# A nanobody against the dihydroorotate dehydrogenase electron transfer subunit

The target is a bacterial dihydroorotate dehydrogenase electron transfer subunit: MIVVKSTVINTERLQGNIFLQKIRSPEIASLIKPGEFLNIKVSESTSPLLRRPFSVADVEDEFIYLIFNVAGEGTQLLSEKREGELLDVLGPLGRGFNLNDDFESAVLVVGGIGAAPFPFVTRMLENRKKIITFIGGRTSADVITYGMKNVFSATDDGSGGFKGTVVDLLLTKVNEFRSAYVKVFGCGPTPMLRALKEFCLEYDLNCEVSTECAMACGFGICQGCPIESTEQHDKYLLVCKDGPVFNIKDIVI

The starting nanobody, numbered sequentially along its chain, is: QVQLQESGGGLVAAGGSLRLSCAASGNTASIVTMGWYRQAPGKERELVASIRRAGRTSYADSVKGRFTISRDNAKNTVYLAMASLKPEDTAVYYCAASATFRVGSYELPLSDVRYWGQGTQVTVSS

All structures and outcomes here are computed, with each design judged by a score for its predicted interface rather than by experiment.

## CDR3 around position 101

The first design makes the change p.Phe101His in the starting nanobody, the initial template, and predicted affinity falls. Phe101 lies against the target's Val167, Ala195, Glu198, Phe199 and Glu202, whereas the histidine variant has no reliable placement. A smaller, more polar ring probably suits this largely hydrophobic patch less well.

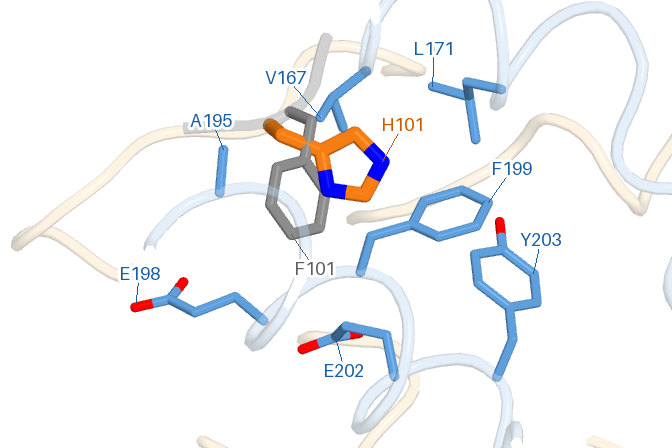
The change p.Phe101His, overlaid on the earlier pose near Val167, Ala195 and Phe199, with the old side chain gray, the new one orange and target residues blue. Throughout, dashed lines are the polar contacts of just the one model drawn; some don't hold up in repeat predictions, and the text doesn't count them.

Combining p.Arg53Ser in CDR2 with p.Phe101Tyr and p.Arg102His is predicted to weaken binding. In the template, Arg53 rests on the target's Glu202 and Tyr203, and Arg102 only grazes Glu198. The variant's position is uncertain, and the loss cannot be assigned to one change.

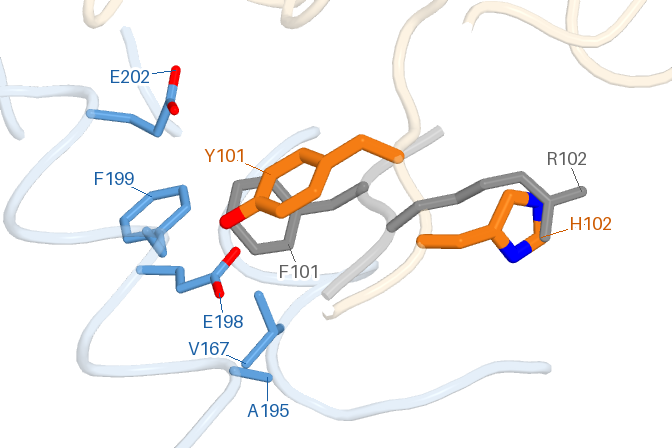
The changes p.Phe101Tyr and p.Arg102His, overlaid on the earlier pose near target Val167, Glu198 and Phe199.

## CDR1 and position 101

With p.Ser30Asn, the design is superior by the score and becomes the template. Both serine and asparagine merely brush the target's Leu171, Val174 and Tyr203, so the contacts do not explain the gain.

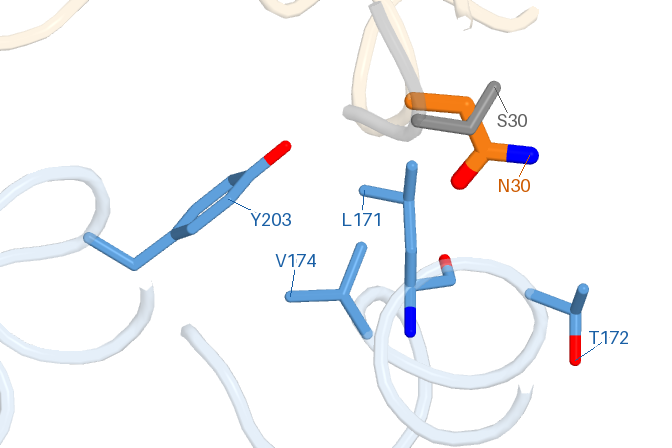
The change p.Ser30Asn beside target Leu171, Val174 and Tyr203.

For p.Asn27Tyr, p.Asn30Val and p.Phe101Arg together, the predicted effect is strongly negative. The design replaces Asn27, which hydrogen-bonds to the target's Asn175, and puts a charge where Phe101 meets Val167 and Phe199. No dependable pose emerges. Burying a charge is generally costly, but the changes are not separated here.

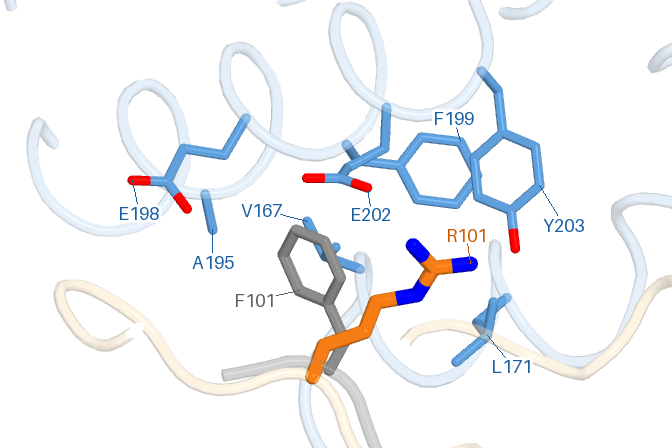
The change p.Phe101Arg, overlaid on the earlier pose near target Val167, Ala195 and Phe199.

## CDR3 at position 103

Introducing p.Val103Tyr makes predicted affinity fall sharply. Val103 sits against the target's Arg194 and Ala195, but with tyrosine the nanobody cannot be placed with confidence. The site may lack room for a ring.

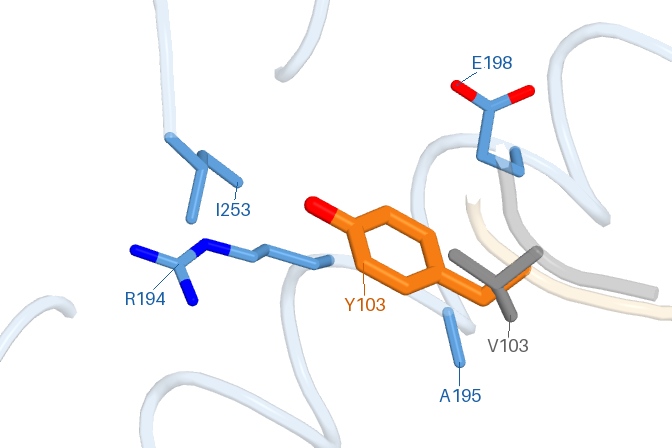
The change p.Val103Tyr beside target Arg194, Ala195 and Glu198.

The design with p.Val103Ile is far inferior by the score, and its pose is likewise uncertain. Isoleucine keeps valine's branching and hydrophobicity while adding just one carbon, which suggests a tight size limit near the target's Ala195.

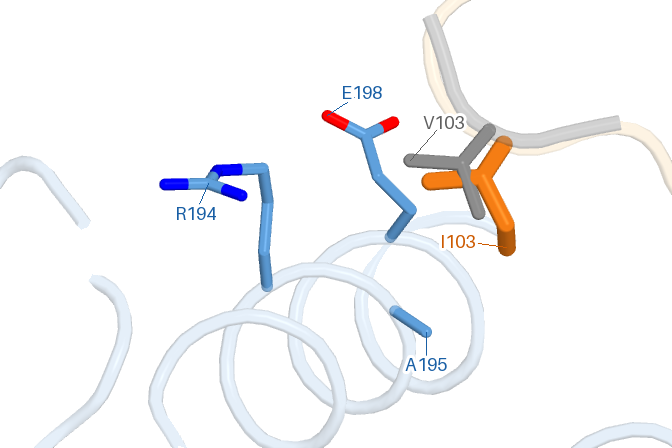
The change p.Val103Ile beside target Arg194, Ala195 and Glu198.

## CDR1 at position 30

The change p.Asn30Thr is predicted to strengthen binding and is carried forward. Threonine lightly touches the target's Leu171 and Tyr203, and asparagine's faint contact with Val174 disappears. Nothing in these contacts accounts for the improvement.

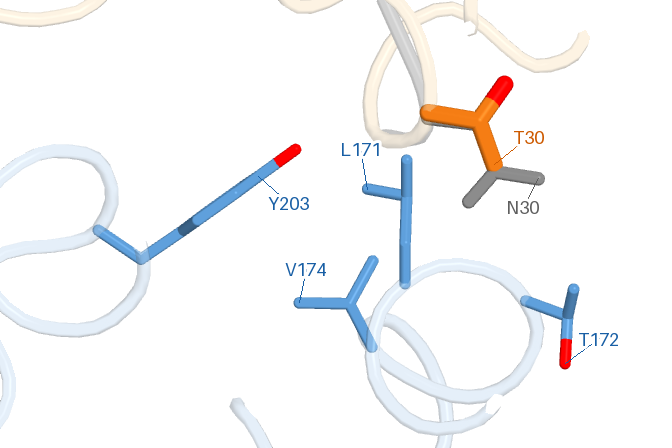
The change p.Asn30Thr beside target Leu171, Val174 and Tyr203.

## CDR2 and CDR3 along the acidic helix

The predicted effect of p.Arg53Leu is strongly negative. Arg53 lies against the target's Glu202 and Tyr203 and hydrogen-bonds to Glu202 through its backbone, though it also sits near the like-charged Arg178. Leucine removes that possible repulsion, yet leaves the pose unresolved. Arginine's reach, or its charge near an acidic surface, may matter more.

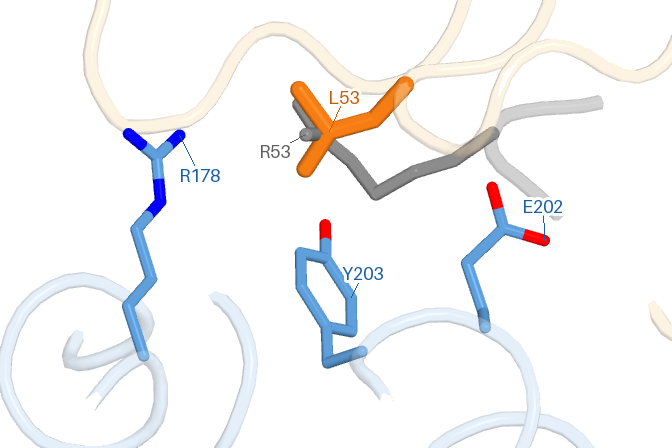
The change p.Arg53Leu beside target Arg178, Glu202 and Tyr203.

Next door, p.Ala54His lowers predicted affinity. Alanine nestles against the target's Glu202 and makes a backbone hydrogen bond to it. Histidine touches both Leu201 and Glu202, but bonds to the backbone of Leu201 instead. The added contact apparently does not repay the loss of the original bond.

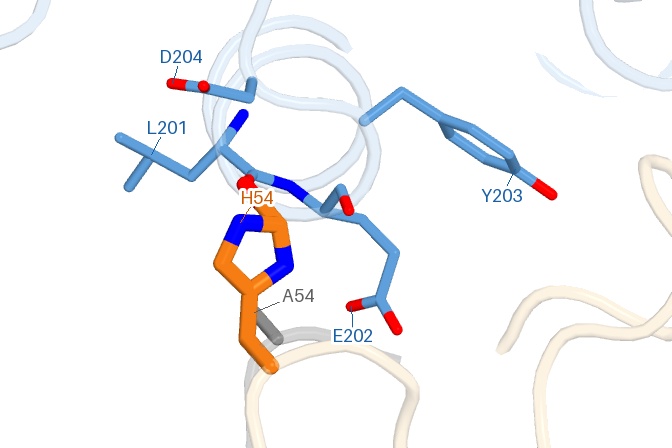
The change p.Ala54His beside target Leu201, Glu202 and Tyr203.

Pairing p.Ile31Val with p.Gly104Phe is predicted to weaken binding greatly. Either residue at binder position 31 just skims the target's Tyr203. Phe104 leans on Arg194, but glycine's backbone hydrogen bond to Glu198 is gone, as is the salt bridge from binder Arg52 to Glu198. This points to the bulky ring as the likelier cause, although it is not tested alone.

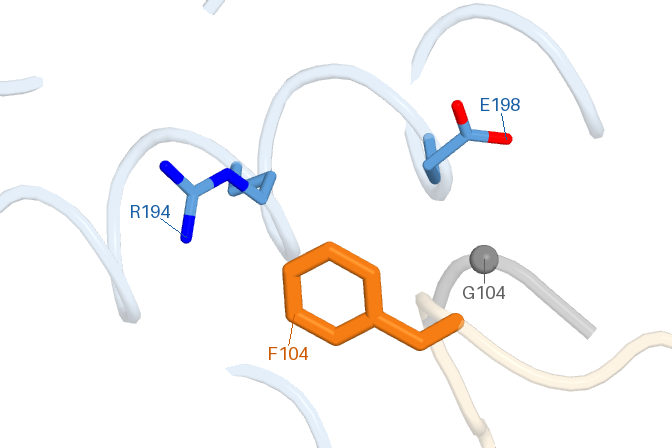
The change p.Gly104Phe beside target Arg194 and Glu198.

## Contacts across the three loops

A design carrying p.Thr30Tyr and p.Val103Pro is superior by the score and takes over as the template. Tyr30 reaches further than threonine, lying on the target's Thr172, Val174 and Asn175 and hydrogen-bonding to Asn175. Compact Pro103 keeps the contact with Ala195 but not Arg194. Elsewhere, binder Tyr106 now meets and hydrogen-bonds to Glu198, while Phe101 leaves Glu202. Either change, or both, could supply the gain.

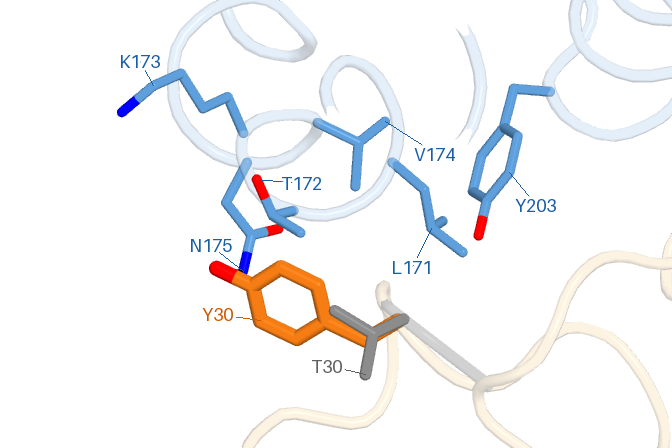
The change p.Thr30Tyr beside target Thr172, Val174 and Asn175.

When p.Arg53Asn accompanies p.Pro103Trp, predicted affinity drops steeply and no trustworthy pose remains. The design shortens the side chain that rests on the target's Glu202 and Tyr203 and puts a large ring by Ala195. Both echo earlier losses, and their shares are unknown.

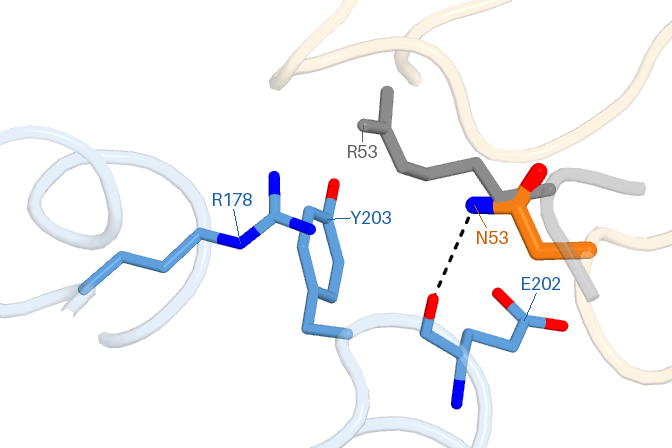
The change p.Arg53Asn beside target Arg178, Glu202 and Tyr203.

Tried on the current template, p.Phe101His is far inferior by the score. Phenylalanine here covers the target's Val167, Ala195, Glu198 and Phe199, and the histidine variant again lacks a settled position. The preference for a nonpolar ring seems to persist despite the gains elsewhere.

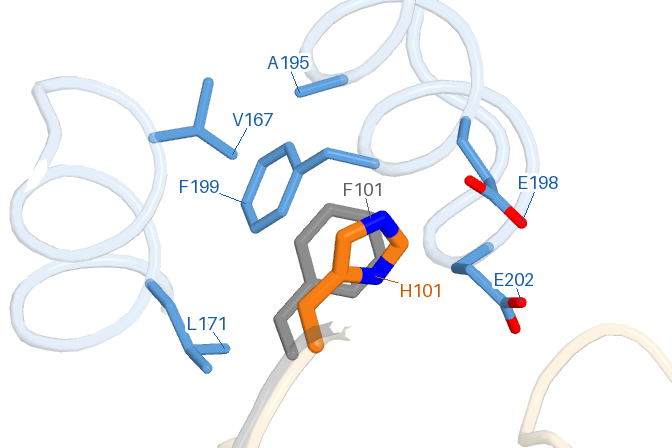
The change p.Phe101His, overlaid on the earlier pose near target Val167, Ala195 and Phe199.

## CDR1 and the outer positions of CDR3

Together, p.Ala29Phe, p.Ser105Ile and p.Pro109Arg raise predicted affinity, and all three enter the template. Phe29 keeps alanine's backbone hydrogen bond to the target's Tyr203 and adds packing against Val174, Asn175, Arg178 and Tyr203. Binder positions 105 and 109 make no persistent target contact before or after. The new ring is the most plausible source of the gain, though an effect on the shape of CDR3 cannot be excluded.

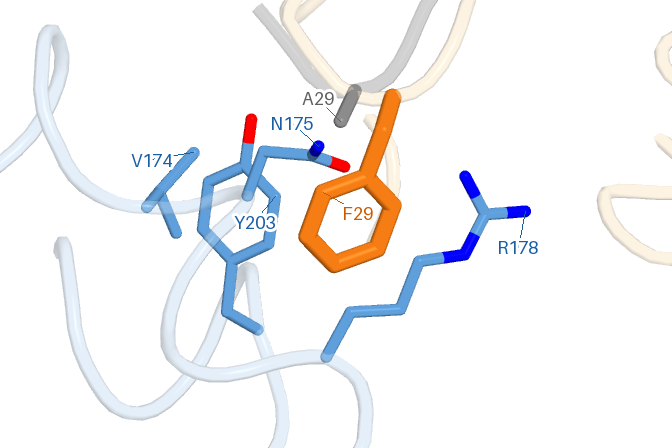
The change p.Ala29Phe beside target Val174, Asn175, Arg178 and Tyr203.

With p.Ala99Ser, p.Ser111Glu and p.Arg114Asn, predicted affinity is essentially unchanged, and the template stays. Serine at binder position 99 grazes the target's Leu171 just as alanine does. Positions 111 and 114 form no lasting target contact, which may be why altering their charge matters little.

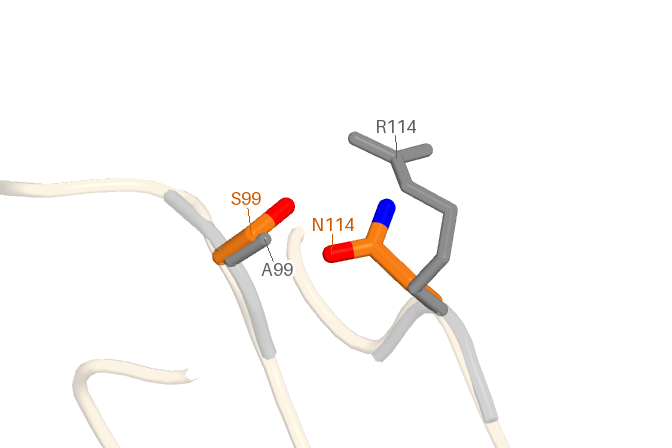
The changes p.Ala99Ser and p.Arg114Asn, with no target residue near enough to be drawn.

The predicted effect of p.Tyr30Thr with p.Ala99Ser and p.Ser111Glu is about neutral, so the template is retained. Contacts at binder positions 99 and 111 are unaltered. Thr30 trades tyrosine's packing for glancing contacts with the target's Leu171, Val174, Asn175 and Tyr203, while binder Asn27 regains its hydrogen bond to Asn175. That bond may compensate, and Tyr30 appears dispensable in this setting.

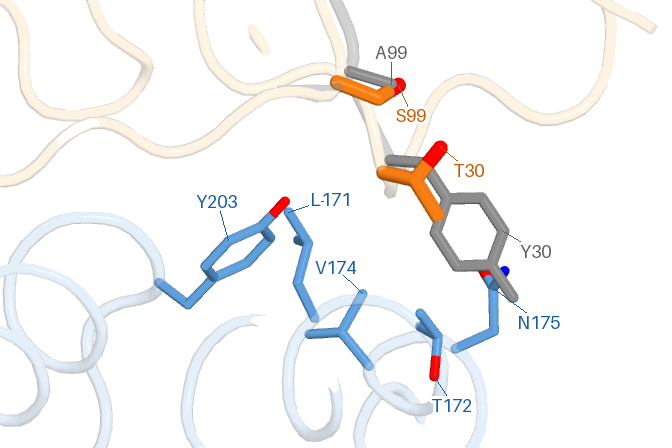
The changes p.Tyr30Thr and p.Ala99Ser, with target Leu171, Val174, Asn175 and Tyr203.

## The interface as a whole

The best design carries p.Ala29Phe, p.Ser30Tyr, p.Val103Pro, p.Ser105Ile and p.Pro109Arg. It is far superior to the start by the score, and its interface is modelled with confidence.

Its sequence is: QVQLQESGGGLVAAGGSLRLSCAASGNTFYIVTMGWYRQAPGKERELVASIRRAGRTSYADSVKGRFTISRDNAKNTVYLAMASLKPEDTAVYYCAASATFRPGIYELRLSDVRYWGQGTQVTVSS

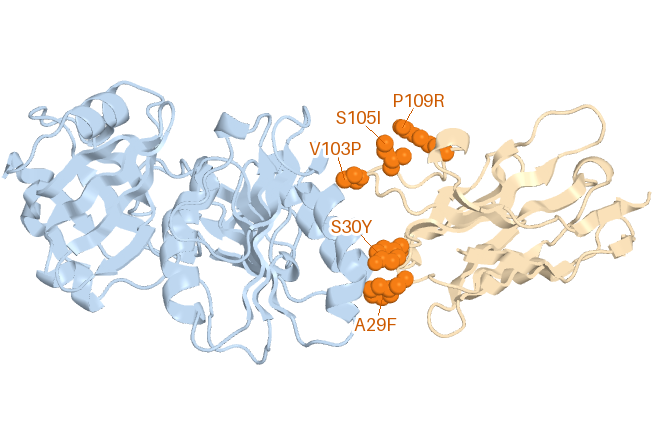
The final complex, with the target pale blue, the binder pale orange and side chains that differ from the start as orange spheres.

On this helical surface, the predictions favor a nonpolar ring at binder position 101, with phenylalanine against the target's Val167 and Phe199. They favor keeping Arg53 by Tyr203 and small residues at 54 and 104, whose backbones bond to Glu202 and Glu198. Binder Arg52 forms salt bridges to both glutamates, Val32 covers Leu171 and Tyr106 rests on Glu198, though none of these three is varied.

Position 103 appears to need a compact residue, valine or proline, over the target's Ala195. CDR1 has more room: the best design lays Phe29 across Val174, Arg178 and Tyr203, and position 30 accepts tyrosine or threonine. The predictions argue against polar or charged replacements for Phe101, shorter side chains at 53, anything larger than valine at 103, and bulk that displaces the bonds to the target's glutamates.